# Replacements in a nanobody against a Sphingobacteriaceae histidine kinase

Target, a Sphingobacteriaceae histidine kinase (possibly a single domain): MKPQGIHILIIDDDEINNFIAGKLIKKVQENTVVNTCLNGLDGINYVKSKIDSDDFPDIIFLDINMPVMNGWEFLDLYSDLTSKIKKEVTINMLSSSVYNEDIEKAKIYPSVNKFISKPLTIEKIQNLFDGLKITQ

Starting nanobody, numbered sequentially rather than by an antibody scheme: EVQLVESGGGLVQPGGSLRLSCTASGMDISKKFVGWYRQAPGNQRELAATISLYGNLYYADSVKGRFTISRDKNTVYLQMNSLKPEDTAVYYCHLFFVSSLGDLLNYWGQGTQVTVSS

Predicted structure:
């Protein structure tokens, strides 16, 4: 466990939903630091900027549909960086509509943990954290 | 090492047109992330137009319908029509990719000045 808490990165183009999700994450687990990016380009540059830092994300929430660089393009680039990433990171895909084709596509990316339908709720966040054993 | 050489900037009257070019010497950019950013005096650098890894086009709201981004094998273009004084800025070519060694690389041109003035 990092001294500064659990680092969470939200990559989603919806500023209002990002703000709300950050508040809900903090309510479920106060020992968290939440940062946000509004597209995949800003997201991948954030990941690179932290790659040797104690602040590197433990958990990423990744929206599929975003301007500039979408979630699939982020995953392709992230896959190219994994040889330099020195810890286990889980990526959770966010989508308003979960299609079987997207679920099958995600299986080729080992870092993807699960799909979560938007909006993030306290229950969904709690279930994710319980599955990752964060409360222990 | 990649060098980006920009051209096509200059002084133009409102309503005029300019075409910016950015050549990536010795590199095929047809499947890389490319774009144009701009920086007006006193402002932060802002994104104007991009072509994604998958070929999807993005335009900032301020230029949509007036600017067209395109590319060939080693050159990215920005066709700027119906230019306004608000488009006055230094325009920077941007190339982004991950190297074979896993390094995330952002390359920027030196910038080319576009001035829209009557």
């Amino acid at each position: 466990m990092k001294p500064q808490g659990i680092h969470i990165l939200i990559i989603d183009d919806d500023e209002i939903n990002n703000f709300i999700a950050g508040k809900l994450i903090k309510k479920v687990q106060e020992n968290t630091v939440v940062n946000t990016c509004l597209n995949g380009l800003d997201g991948i540059n954030y990941v690179k900027s932290k790659i040797d830092s104690d602040d590197f994300p433990d958990i990423i929430f990744l929206d599929i549909n975003m301007p500039v660089m979408n979630g699939w393009e982020f995953l392709d680039l992230y896959s190219d960086l994994t040889s330099k990433i020195k810890k286990e990171v889980t990526i959770n895909m966010l989508s308003s509509s979960v299609y079987n084709e997207d679920i099958e596509k995600a299986k080729i990316y080992p870092s993807v943990n699960k799909f979560i339908s938007k909006p993030l709720t306290i229950e969904k966040i709690q279930n994710l954290f319980d599955g990752l054993k964060i409360t222990q | 090492e990649v060098q980006l050489v920009e051209s096509g900037g200059g002084l133009v009257q409102p309503g005029g047109s300019l075409r910016l070019s950015c050549t990536a010497s010795g590199m095929d950019i047809s499947k890389k992330f490319v774009g144009w950013y701009r920086q007006a005096p006193g402002n932060q650098r802002e994104l104007a137009a991009t072509i994604s890894l998958y070929g999807n086009l993005y335009y900032a709201d301020s230029v949509k319908g007036r600017f067209t981004i395109s590319r060939d094998k080693n050159t990215v273009y920005l066709q700027m029509n119906s230019l306004k004084p608000e488009d006055t800025a230094v325009y920077y070519c941007h190339l982004f990719f991950v190297s074979s060694l896993g390094d995330l690389l952002n390359y920027w041109g030196q910038g080319t000045q576009v001035t829209v003035s009557s």

All structures and binding effects here were computed, not measured, and may be mistaken.

## V98F

The first candidate put phenylalanine in place of the binder's V98, a CDR3 residue that rested against target L77 and D80. It was predicted to bind worse than the starting design, and no reliable binding arrangement emerged. The ring was probably too bulky for the space beside this target helix.

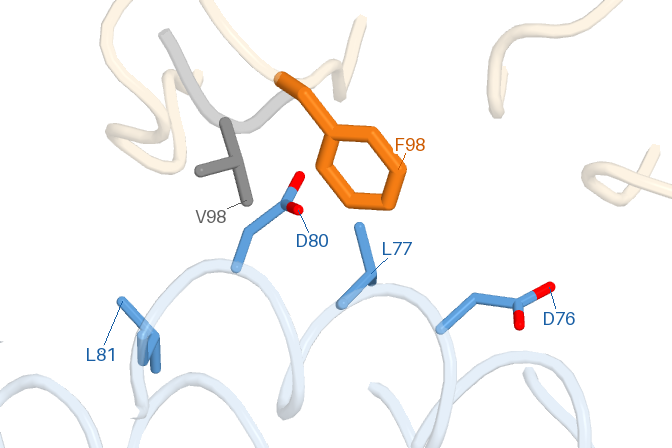
V98F beside target D76, L77, D80 and L81, with the old side chain gray, the new one orange and target residues blue. Only one of the repeated predictions is pictured each time, with dashes for its possible hydrogen bonds; a bond that most other predictions lack is treated as absent in the text.

## S52Y/L53Y

Two CDR2 residues became tyrosine. Binder S52 had hydrogen-bonded to target E73, while L53 bonded to E73 through its backbone and lay against target E73 and L77. Computed binding went down, and the nanobody's placement became uncertain. Adjacent rings may have crowded E73, although either replacement could have been responsible.

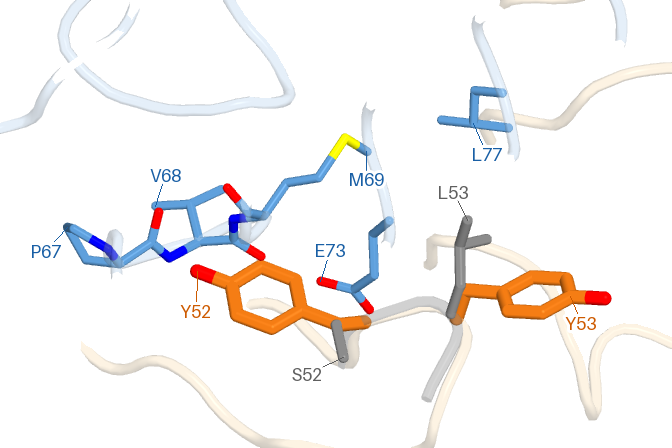
S52Y/L53Y laid onto the earlier design's pose, with target P67, V68, M69, E73 and L77.

## S52T/Y54W

This candidate added a methyl group to binder S52, a partner of target E73, and enlarged the ring at position 54. Y54 had leaned on target W72 and E73 and hydrogen-bonded to D76, to the W72 backbone and, through its own backbone, to E73. The predicted effect was negative. The modelled complex was too uncertain to show new contacts. Threonine's branch may have fitted poorly near E73, but the pair did not separate the two effects.

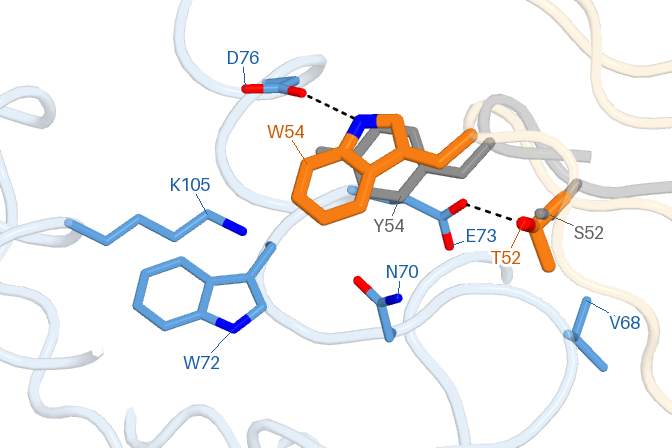
S52T/Y54W near target V68, N70, W72, E73, D76 and K105.

## F96P/L101Y

In CDR3, binder F96 had covered a hydrophobic patch of target L41, I44, M69 and L77, whereas L101 only grazed target K84. Changing them to proline and tyrosine gave a predicted loss, with no dependable bound structure. Proline was the likelier cause, since it removes a backbone hydrogen-bond donor and restricts the chain, but it was not tried alone.

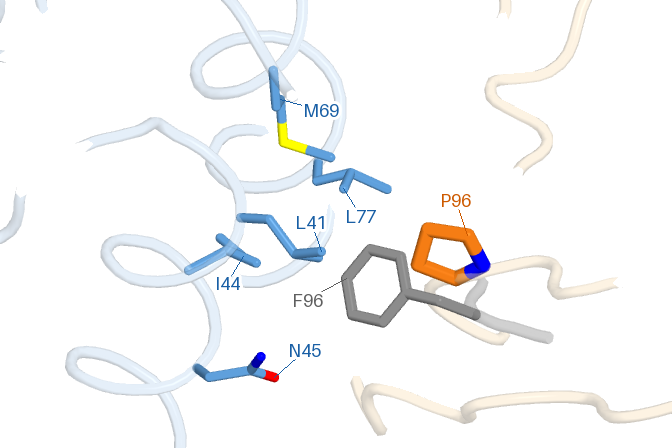
F96P with target L41, I44, N45, M69 and L77.

## L101V

Binder L101, at the fringe of the interface by target K84, was shortened to valine. Computed binding stayed about the same, so the starting design remained the best design so far. V101 still just brushed K84, and binder L104 picked up a contact with target N45. Position 101 seemed too peripheral for so mild a change to matter.

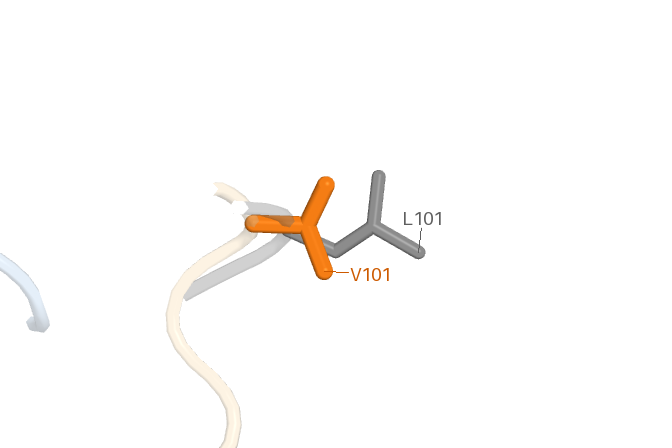
L101V, with no target residue close enough to be drawn.

## F96W

Tryptophan replaced binder F96 over target L41, I44, M69 and L77. The candidate was predicted to bind worse and could not be placed on the target with confidence. Although the patch is hydrophobic, it probably lacked room for the larger indole.

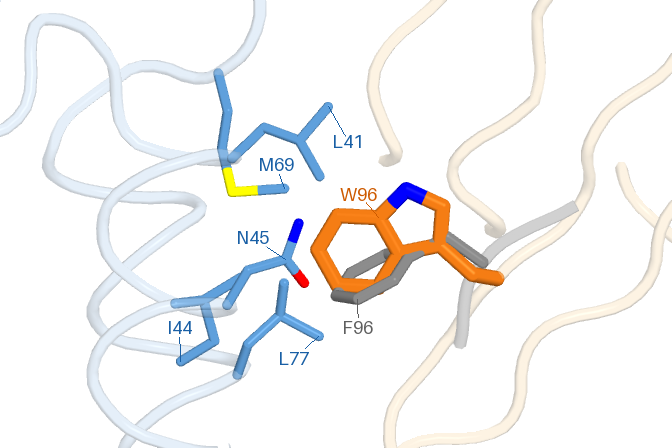
F96W facing target L41, I44, N45, M69 and L77.

## D103E

Binder D103 in CDR3, which formed a salt bridge with target K84, was lengthened to glutamate. The predicted effect was neutral, and the replacement was not kept. E103 lost the bridge and only skimmed target K48 and K84. This suggested that the bridge contributed little, as is common for charge pairs exposed to water.

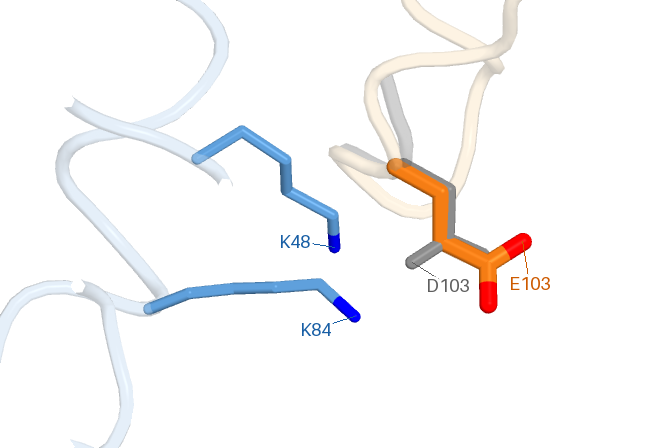
D103E near target K48 and K84.

## T50W/N106Q

Binder T50 in CDR2, in faint contact with target V68, became tryptophan, and N106 in CDR3, hydrogen-bonded to target N45, became glutamine. The result was a predicted loss. No trustworthy contacts were available to explain it. The indole could have collided with the V68 loop, or the longer amide could have overshot N45.

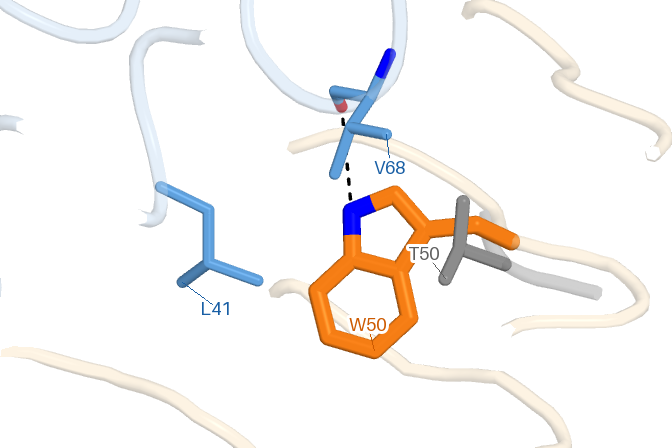
T50W with target L41 and V68.

## S52K

Lysine replaced binder S52, the serine hydrogen-bonded to target E73. Computed binding fell, and the bound arrangement was unresolved. A positive charge might seem suited to a glutamate, but lysine was probably too long for a site that serine could already span.

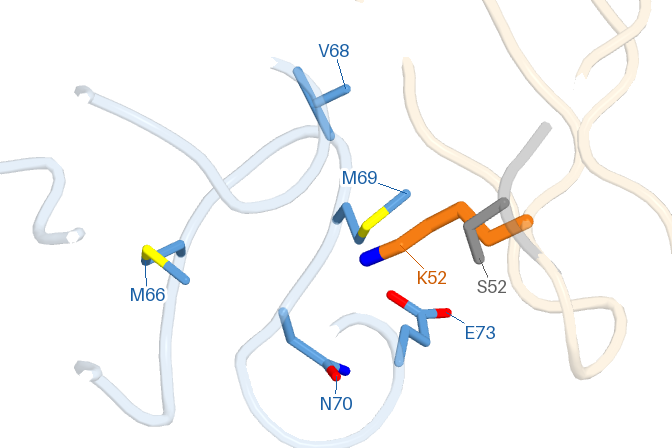
S52K among target M66, V68, M69, N70 and E73.

## Y58L/V98N

Binder Y58 in CDR2, which lay on target P67 and V68, became leucine, while V98, next to target L77 and D80, became asparagine. The predicted effect was negative, and no convincing complex was obtained. Losing the flat ring against the target loop may have been costly, as may setting a polar amide beside L77.

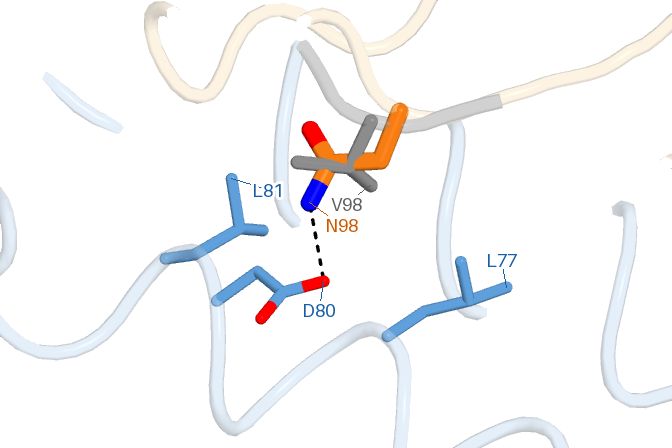
V98N beside target L77, D80 and L81.

## L53K

Binder L53 was changed to lysine. Its side chain had contacted target E73 and L77, and its backbone had hydrogen-bonded to E73. This candidate was predicted to bind worse, with its position on the target left in doubt. Despite the acidic residues nearby, a charged side chain was probably a poor substitute for leucine against L77.

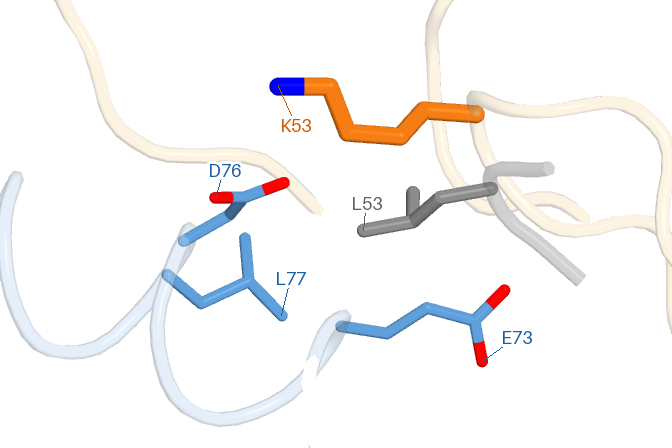
L53K near target E73, D76 and L77.

## S52D

Aspartate took the place of binder S52, the hydrogen-bond partner of target E73. Computed binding went down, and the new contacts could not be modelled reliably. Repulsion between the carboxylates was a plausible cause. With the tyrosine, threonine and lysine candidates, this pointed to a preference for a small, unbranched, neutral residue at position 52.

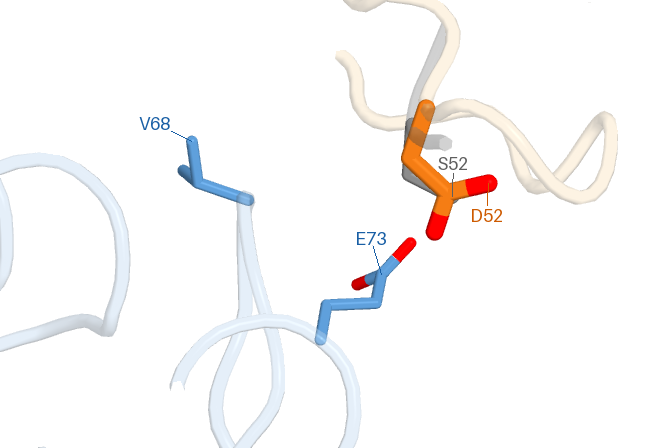
S52D laid onto the earlier design's pose, with target V68 and E73.

## V98A

Binder V98, against target L77 and D80, was trimmed to alanine in the still unchanged starting design. This brought a predicted gain, and the candidate became the best design so far. A98 kept the contact with D80 but no longer reached L77, so added contacts did not explain the result. A smaller side chain may have let CDR3 settle more easily against the helix, consistent with the predicted losses for the phenylalanine and asparagine candidates.

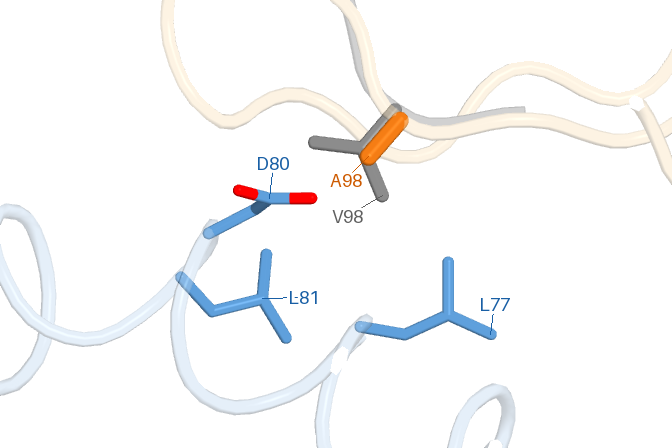
V98A beside target L77, D80 and L81.

## Y54W/F96L

With A98 carried forward, binder Y54 became tryptophan and F96 became leucine. Y54 had contacted target W72, E73 and D76, and F96 had spanned target L41, I44, M69 and L77. The candidate was predicted to bind far better than the best design so far, and both replacements were kept.

W54 still lay against W72 and E73, with a backbone hydrogen bond to E73 and a hydrogen bond to D76, but the bond to the W72 backbone was gone. L96 retained only L77. The contacts alone did not account for the gain. The broader indole may have covered the helix more fully, or leucine may have eased crowding in the hydrophobic patch. Neither was tried alone, so neither could take the credit. Y54W had also been part of a predicted loss with S52T, which suggested that threonine caused that loss or that tryptophan depended on its context.

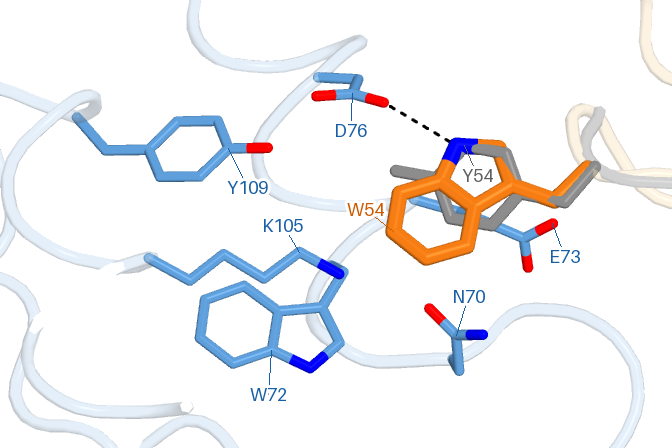
Y54W with target N70, W72, E73, D76, K105 and Y109.

## L53G/N56K

In the design carrying W54, L96 and A98, binder L53 became glycine and N56 became lysine. L53 had rested on target E73 and L77, while N56 only lightly met target N70 and E73. Computed binding dropped sharply, and the pair was discarded.

G53 kept its backbone hydrogen bond to E73 but lost the side-chain packing, and K56 made only glancing contact with target M66 and V68. Binder W54 gained packing against target D76 but lost its own backbone bond to E73. Glycine may have both uncovered L77 and loosened CDR2, though lysine could have contributed too.

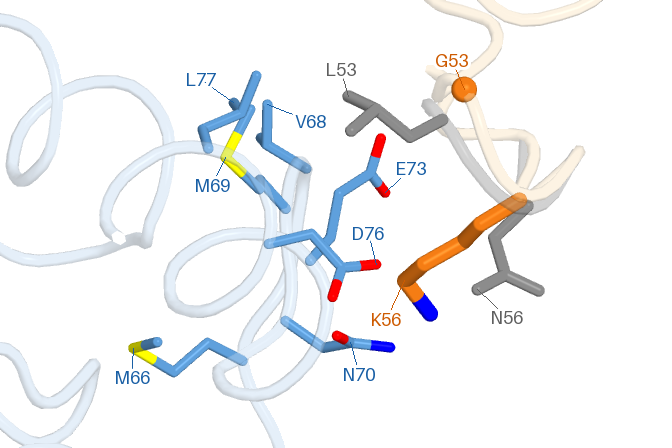
L53G/N56K among target M66, V68, N70, E73, D76 and L77.

## The final design and what the target wants

The best design overall was Y54W/F96L/V98A, which was predicted to bind far better than the start and had a confidently modelled interface.

Final sequence: EVQLVESGGGLVQPGGSLRLSCTASGMDISKKFVGWYRQAPGNQRELAATISLWGNLYYADSVKGRFTISRDKNTVYLQMNSLKPEDTAVYYCHLLFASSLGDLLNYWGQGTQVTVSS

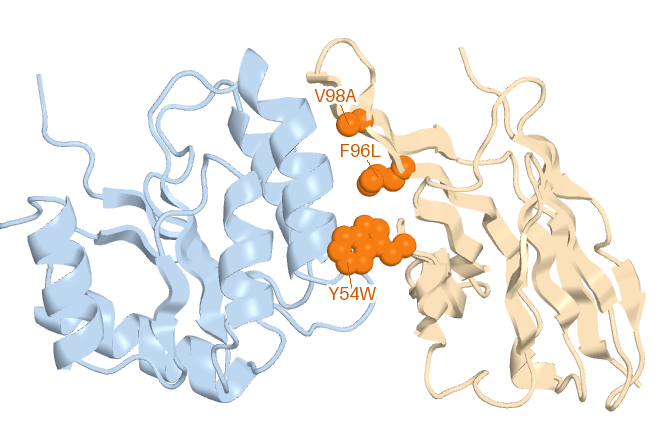
The whole final complex, with the target pale blue, the binder pale orange and the side chains of Y54W/F96L/V98A as orange spheres.

The predictions favored a CDR2 anchored on target E73. That meant a small hydrogen-bonding serine at binder position 52, a leucine at 53 reaching target L77, and an aromatic hydrogen-bond donor at 54 against target W72 and D76. Binder F33 and Y58 supplied aromatic surface over target L41 and the P67–M69 loop, although F33 was never varied and Y58 was changed only in a pair.

In CDR3, the favored design had modest nonpolar side chains, leucine at 96 and alanine at 98, facing target L77 and D80. Binder L104 lay against target I44, N45, K48 and L81, and N106 hydrogen-bonded to N45. Binder positions 101 and 103 tolerated conservative replacements.

The predictions argued against extra bulk at binder positions 96 and 98, either charge at 52 and lysine at 53. On the weaker evidence of paired replacements, they also disfavored glycine at 53, proline at 96 and large rings at 50, 52 or 53. For this target, fit appeared to matter more than the number of residues touched.